A nanobody against Essential recombination function protein

The target, Essential recombination function protein: MSNYKFKTTNIRGKQYVEVNERIKFFRQEEQYKNWGIHTEFPMLNEVECLCRASIVDSDGHTVAVGHAHEVRTASNINKTSYVENCETSAVGRALAMLGIGIDTSIASANEVETAIAQSEQPRDTKPSSPAKKAGNVKEEVSIMDKAVDYLKKSSDRSKAYDLVISKYGSELSEKQKAGLKKFVK

The starting nanobody: QVQLVESGGGLVQAGDSLTLSCAASGRTGSINSMGWFRQHPGKEREFVASIRRTLSLTYYADSVKGRFTISRDDVKNMVYLQMNSLKPEDTAVYYCAASWGLGGRIEDSDDNYWGQGTQVTVSS

Structure prediction before any mutation:
């Protein structure tokens, strides 16, 4: 294990490594000096993209692969940056397969932030009237995202739902509460 | 171990055009984005434009959109900034930047490679 100290981002009390920190390490390490990060987009259109990231050693052999899929309308950030997010996620996953920057989590900070941003996006694919300016995904984790994460991790989701409503109910809409109830099976 | 050398700065009149160039040399294979920042006297450096290797995606500050165009030549490891319709407010030292990181536009970071800067002066 390397002595390199990865910078981390605190998300919901846990430390996550950003993909660019993984890339920084990869580029600084002598063992990877002549290795490459290659990306390609087997599917790319105005709706969605798939990215395949390959880590290639000095002999041209692929030694790790990461994949990502992003839908343009899945979050406000994706509306302007779904290609960029897709590439970042795919590269982060490929580097994680080499064991880079995973001491705290296999998931990168970027993947966690993307999942949170997508959970904040209303699940309504019907084209609405022309939207006002594209909304900014705030850097802070939303109450809805905290609630979803808590429910997904709980062994008793019915009890977890009641606790979430007790703690955050005044800050959640009726639609949000109904959405949370769908995780209680 | 990337070196960036800017050229093309100078004194011009408002309304004129100017092209800045930046040549990258050394271990350029690690560079994912190149671009330009500028610094007005007494102010912090601000983003102007950048271009990614991936799909040649481009990014512009609102203040230069429609007037400035960034482009690149991957074979020569060059990036160009075409500046049209220059205004006195465009007067600044322009810095070439190169980044190994992913994401959208280049972030202002000490981890970037930086050029020495070239002066652009736009007189009214």
């Amino acid at each position: 294990m390397s002595n390199y100290k990865f910078k981390t981002t605190n998300i919901r009390g846990k430390q996550y490594v950003e993909v660019n920190e993984r890339i920084k390490f990869f580029r600084q390490e002598e063992q990877y000096k002549n290795w490459g990060i290659h990306t390609e987009f087997p599917m790319l259109n105005e709706v969605e993209c798939l990215c395949r990231a390959s880590i290639v050693d000095s002999d041209g052999h692929t030694v790790a692969v990461g994949h990502a899929h992003e839908v343009r309308t899945a979050s406000n950030i994706n509306k302007t940056s779904y290609v960029e997010n897709c590439e970042t996620s795919a590269v982060g996953r490929a580097l994680a397969m080499l064991g880079i920057g995973i001491d705290t989590s296999i998931a990168s900070a970027n993947e966690v932030e993307t999942a949170i941003a997508q959970s904040e996006q209303p699940r309504d694919t019907k084209p609405s009237s022309p939207a006002k300016k594209a909304g900014n995904v705030k850097e802070e984790v939303s109450i809805m995202d905290k609630a979803v994460d808590y429910l997904k991790k709980s062994s008793d989701r019915s009890k977890a739902y009641d606790l979430v409503i007790s703690k955050y109910g005044s800050e959640l809409s009726e639609k949000q509460k109904a959405g949370l109830k769908k995780f209680v099976k | 171990q990337v070196q960036l050398v800017e050229s093309g700065g100078g004194l011009v009149q408002a309304g004129d055009s100017l092209t800045l160039s930046c040549a990258a040399s050394g271990r350029t294979g690690s560079i994912n984005s190149m671009g330009w920042f500028r610094q007005h006297p007494g102010k912090e450096r601000e983003f102007v434009a950048s271009i990614r290797r991936t799909l040649s995606l481009t990014y512009y500050a609102d203040s230069v959109k429609g007037r400035f165009t960034i482009s690149r030549d991957d074979v020569k490891n060059m990036v160009y900034l075409q500046m049209n319709s220059l205004k006195p407010e465009d007067t600044a030292v322009y810095y070439c930047a190169a980044s190994w990181g992913l994401g959208g536009r280049i972030e202002d970071s000490d981890d970037n490679y930086w050029g020495q800067g070239t002066q652009v002066t736009v007189s009214s």

The site on the target combines helical residues, including N20, I23, K24, R27, K33, E84, E87 and V91, with I37, T39 and L44 on strands and N34 and F41 in loops. Numbering is sequential along each chain, not by antibody convention. All structures and binding effects here are computed, not measured. Each round mutates the baseline, the best nanobody so far. Residues belong to the binder unless marked as the target's.

1. What does L102→D/G104→L do in CDR3? Prediction: The nanobody is far less likely to bind, by the model. L102 lies against target I23, E87 and V91, while G104 only grazes target E84. The variant cannot be placed reliably. An acid probably suits this greasy, already acidic patch poorly, though added bulk at 104 could also matter.

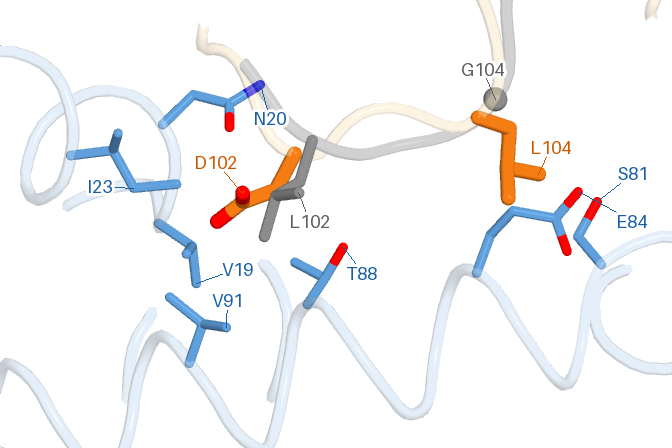
L102→D/G104→L near target I23, E84 and V91, with old side chains gray, new ones orange and target residues blue. The close-ups each come from a single predicted structure, whose polar contacts are dashed; some don't hold up in repeat predictions, and the text doesn't count them.

2. How does R52→Y/L102→Q fare? Prediction: Binding is expected to be much worse, with no dependable pose. R52, in CDR2, forms a salt bridge with target E87 that tyrosine cannot reproduce, and glutamine makes 102 polar. Either change might be responsible.

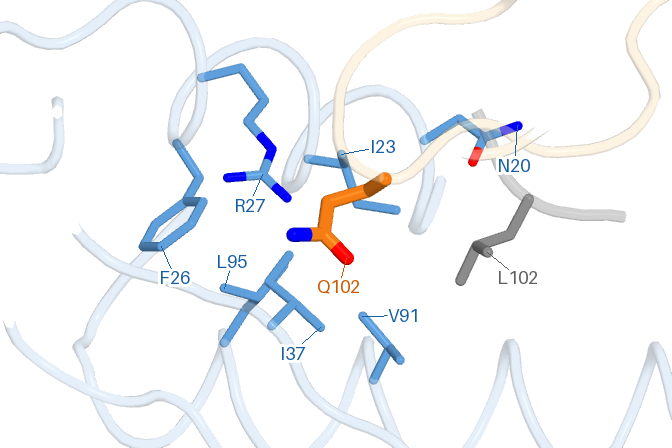
L102→Q overlaid on the baseline pose near target I23, I37 and V91.

3. What about R52→K/Y59→M in CDR2? Prediction: The modelled interaction gets far weaker, and its geometry is uncertain. Lysine keeps the charge but lacks arginine's broad hydrogen-bonding tip, while methionine cannot replace the hydrogen bond from Y59 to target E84. Keeping the charge is not enough in this pair.

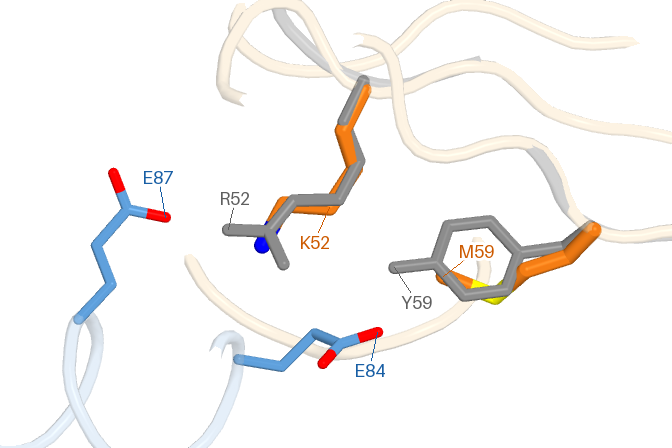
R52→K/Y59→M overlaid near target E84 and E87.

4. What follows from R52→H/L57→N? Prediction: A large drop in affinity is expected, and no clear pose emerges. Both original residues touch target E84. Histidine, short and mostly neutral, probably cannot maintain the salt bridge to target E87, and asparagine gives up leucine's nonpolar surface.

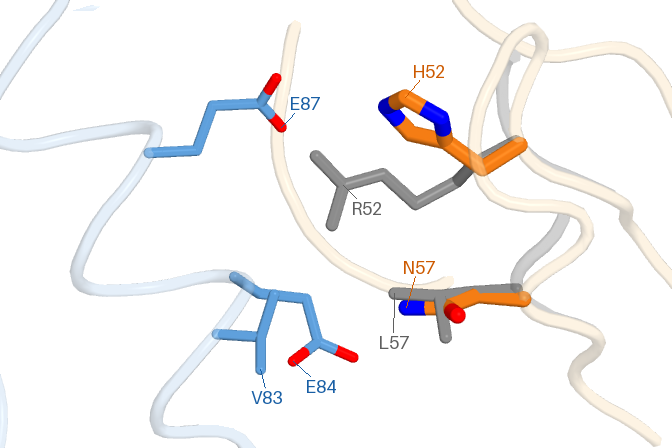
R52→H/L57→N overlaid near target V83, E84 and E87.

5. How does the nanobody respond to T54→S/I106→L? Prediction: It binds much worse in the model, which cannot settle on a placement. T54, in CDR2, rests on target F41 and hydrogen-bonds to target E87. Serine keeps the hydroxyl but drops a methyl that may position it. I106, in CDR3, has no lasting target contact, so its share is unclear.

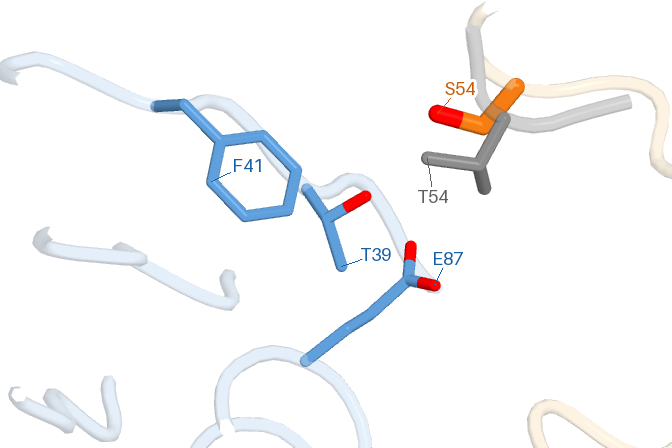
T54→S overlaid near target T39, F41 and E87.

6. Where does L57→Y/Y59→V lead? Prediction: The pair is expected to reduce affinity sharply, leaving the pose unresolved. Both original side chains lean on target E84. Valine cannot hydrogen-bond as Y59 does, and a tyrosine two positions away apparently does not compensate.

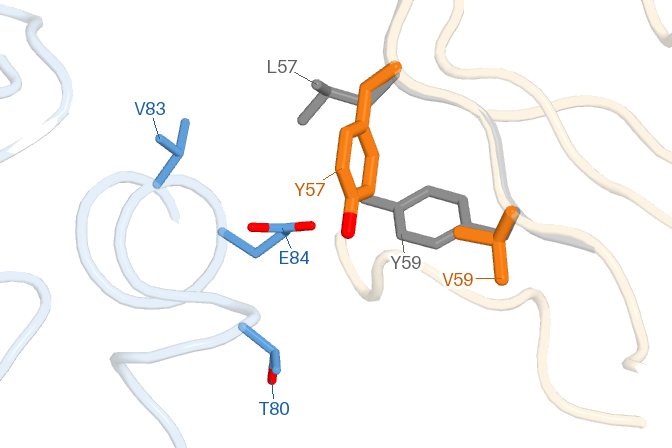
L57→Y/Y59→V overlaid near target T80, V83 and E84.

7. What happens with T54→S/G101→S? Prediction: Binding becomes far less likely, by the model, with no trustworthy pose. G101, in CDR3, only brushes target N20. This round shares T54→S with round 5, suggesting that threonine's methyl matters, although the mutation is never tested alone.

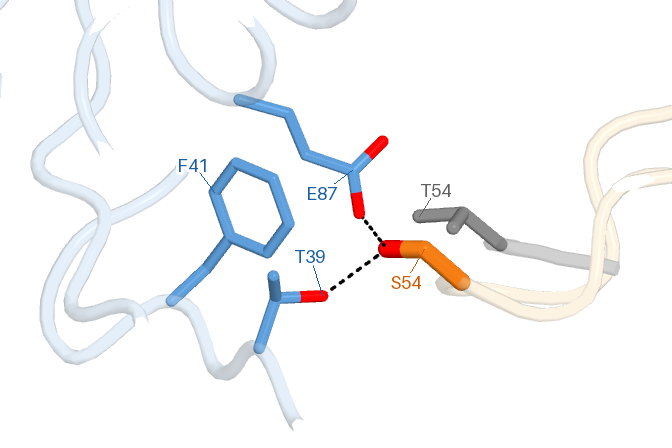
T54→S near target T39, F41 and E87.

8. What is the effect of Y59→S/D111→S? Prediction: The modelled interaction weakens greatly, and the placement is unreliable. Serine is probably too short to reach target E84 as Y59 does, and it lacks the charge with which D111, in CDR3, pairs with target K24.

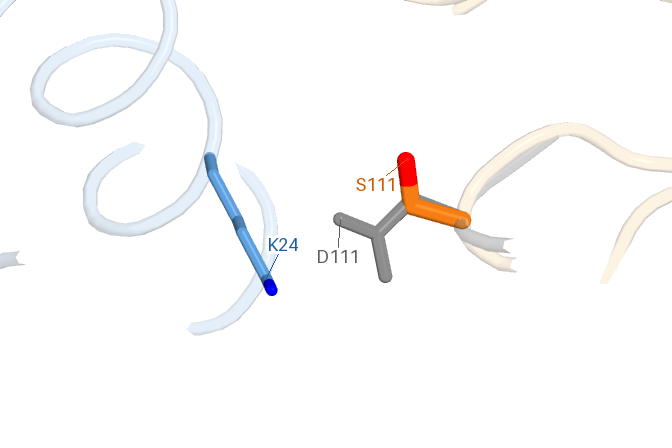
D111→S overlaid near target K24.

9. How does S30→D/L102→F compare? Prediction: Affinity is expected to stay about level, and the baseline stands. In CDR1, D30 adds a salt bridge to target R27, which serine merely touches. F102 keeps leucine's contacts and also reaches target I37. The contacts do not explain why these additions bring no net gain.

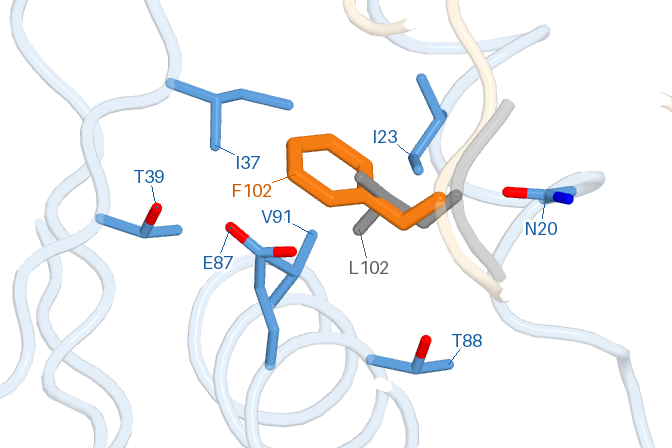
L102→F among target I23, I37, E87 and V91.

10. What comes of S30→Q/G101→Y? Prediction: The variant is predicted to bind better and becomes the baseline. Q30 touches target R27 much as serine does. Y101 lies against target N20 and K24, where glycine offers almost nothing. That added surface is a plausible cause, but glutamine may contribute.

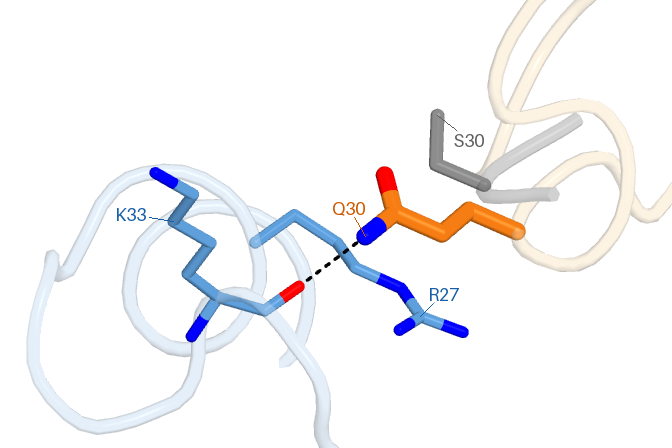
S30→Q near target R27 and K33.

11. What does Y59→H/Y101→G do? Prediction: The pair is expected to reduce affinity greatly. H59 loses the hydrogen bond to target E84 and scarcely reaches it, while G101 surrenders the packing on target N20 and K24. This falls on both CDR2 and CDR3, so neither can be singled out.

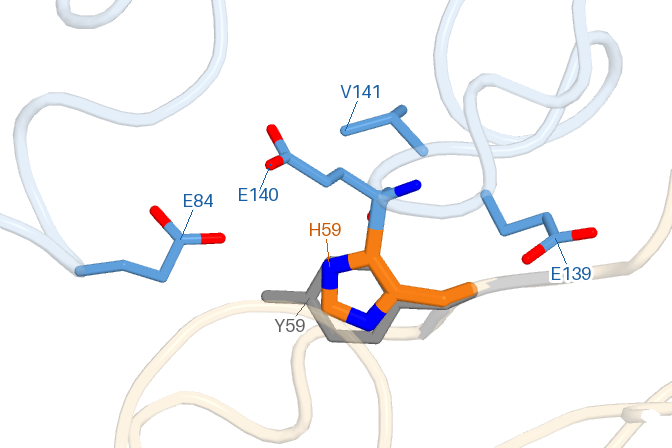
Y59→H with target E84 and residues E139 to V141.

12. How does R27→Y/R52→Y fare? Prediction: The modelled interaction gets much weaker. In this baseline, binder R27 in CDR1 hydrogen-bonds to target N34 and the backbone of target K33, whereas Y27 makes no consistent contact. Y52 trades the salt bridge to target E87 for a hydrogen bond. The pose shifts, and R53 pairs with that glutamate instead, but Y59 loses its packing on target E84. A replacement salt bridge apparently cannot restore the original fit.

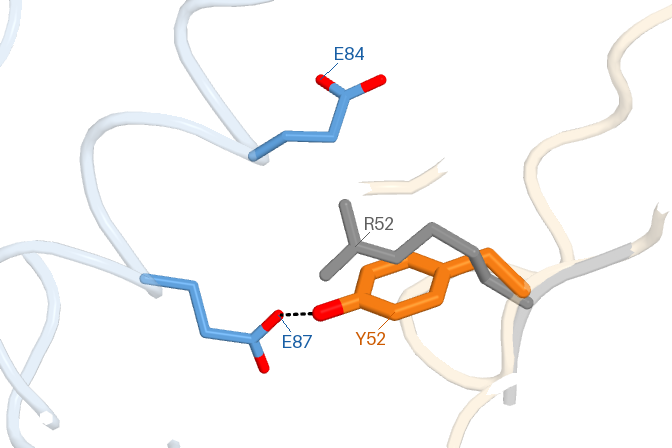
R52→Y beside target E84 and E87.

13. What about L57→I/L102→Y? Prediction: This nanobody is less likely to bind, by the model. I57 hardly meets target E84, on which leucine rests. Y102 keeps leucine's contacts and adds target T88. The cost may come from looser packing at 57, or from placing a hydroxyl in a largely nonpolar pocket.

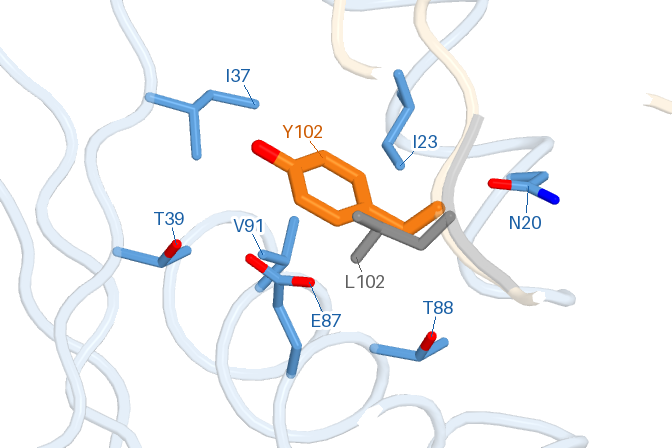
L102→Y among target I23, E87, T88 and V91.

14. What follows from G29→W/L102→F? Prediction: The pair is expected to enhance affinity, and it is carried forward as the baseline. Where glycine has no stable contact, W29 in CDR1 rests on target N34 and hydrogen-bonds to the backbone of target K33. F102 extends leucine's packing to target I37 and T39, but loses its backbone hydrogen bond to target N20. As the pose shifts, T54 gains a hydrogen bond to target T39 and Y101 reaches target I23, while binder R27 lets go of the target K33 backbone. Round 9 hints that phenylalanine needs help, though its partner and baseline differ.

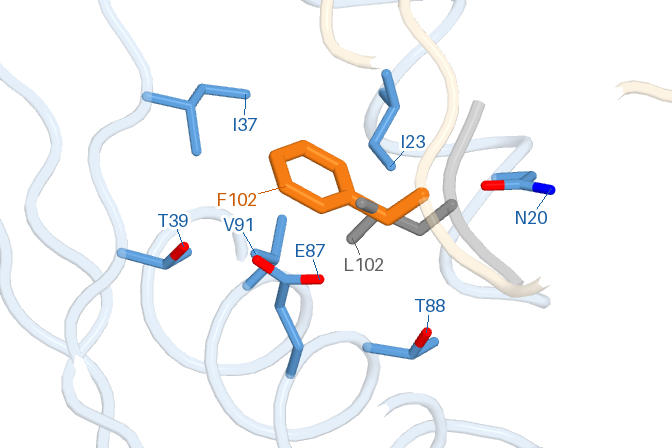
L102→F among target I23, I37, T39 and V91.

15. Where does R27→Q/W29→S lead? Prediction: Binding is predicted to be worse. Q27 removes a positive charge near target K33, but also arginine's packing there, and only skims target N34. S29 keeps none of tryptophan's contacts. The pose moves, breaking hydrogen bonds from Q30 and T54 and separating L55 from target F41. CDR1 may therefore help seat CDR2.

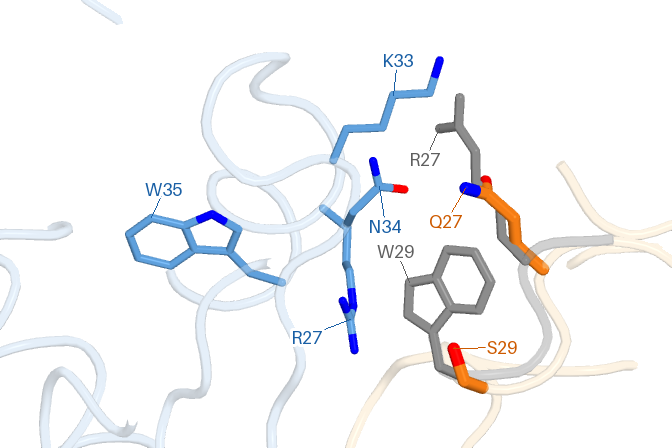
R27→Q/W29→S near target R27, K33, N34 and W35.

16. What is the effect of R52→Q/Y59→G? Prediction: The modelled interaction gets weaker. Q52 loses the salt bridge to target E87, and G59 the hydrogen bond to target E84. In the shifted pose, T54 also loses its bond to target T39, and L55 leaves target F41. The loss is milder than in earlier rounds at these positions, perhaps because this baseline has more support elsewhere.

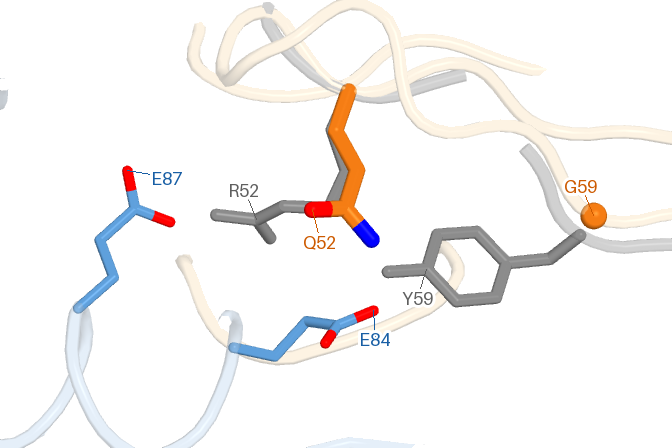
R52→Q/Y59→G beside target E84 and E87.

17. What happens with Y59→F/Y101→F? Prediction: Affinity is expected to fall steeply. Each ring loses only its hydroxyl, yet the pose shifts. F59 touches target E84 without hydrogen-bonding, while F101 keeps tyrosine's contacts with target N20, I23 and K24. The missing bond at 59 is the likelier cause, though a role for the hydroxyl at 101 remains possible.

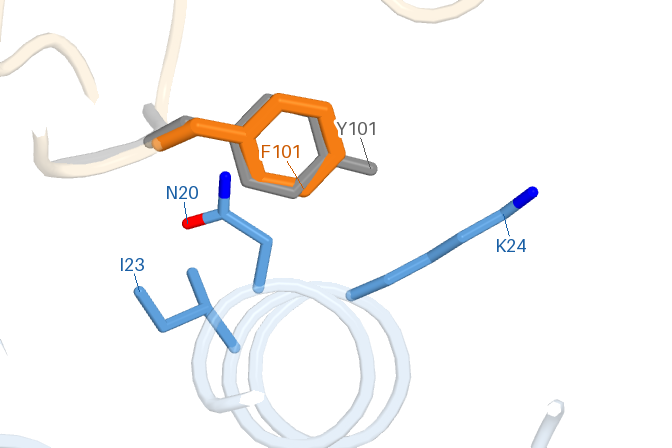
Y101→F against target N20, I23 and K24.

18. How does W29→L/Y101→G compare? Prediction: The variant is predicted to bind far worse. L29 abandons target K33 and N34 and only grazes target R27, while G101 leaves target N20, I23 and K24 largely uncovered. After the pose shifts, W100 meets target K24 and F102 gains a backbone hydrogen bond to target N20, seemingly too little to replace the lost rings.

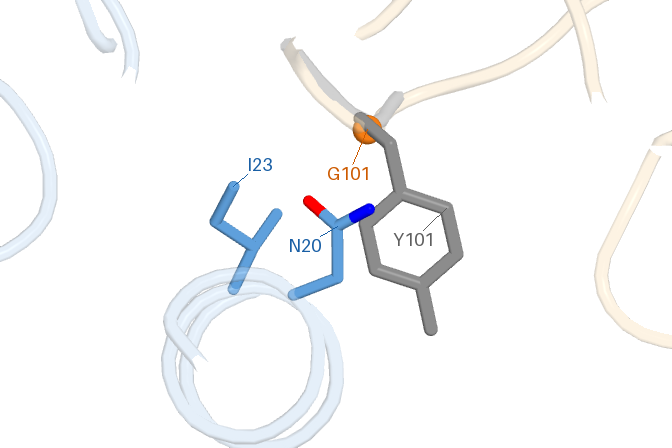
Y101→G near target N20 and I23.

The best design comes from round 14 and carries G29→W/S30→Q/G101→Y/L102→F. It is predicted to bind far better than the start, with moderate confidence in the modelled interface.

Its sequence: QVQLVESGGGLVQAGDSLTLSCAASGRTWQINSMGWFRQHPGKEREFVASIRRTLSLTYYADSVKGRFTISRDDVKNMVYLQMNSLKPEDTAVYYCAASWYFGGRIEDSDDNYWGQGTQVTVSS

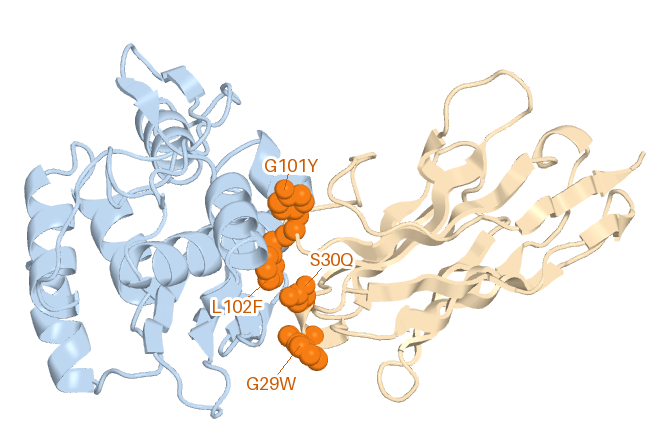
The final complex, with the target pale blue, the binder pale orange and side chains that differ from the start as orange spheres.

What does this target want from a binder? Because the mutations come in pairs, individual preferences remain inferences. In CDR2, the predictions favor arginine at 52 for target E87, tyrosine at 59 to hydrogen-bond with target E84, threonine at 54 between target T39, F41 and E87, and leucine kept at 55 and 57. In CDR3, they favor tyrosine at 101 over target N20, I23 and K24, a large nonpolar residue such as phenylalanine at 102, and aspartate at 111 opposite target K24. In CDR1, they favor tryptophan at 29 and glutamine at 30 along the target K33 backbone, with binder R27 retained. They argue against polar groups at 102, smaller side chains at 29 or 101, and even conservative replacements at 52, 54 and 59.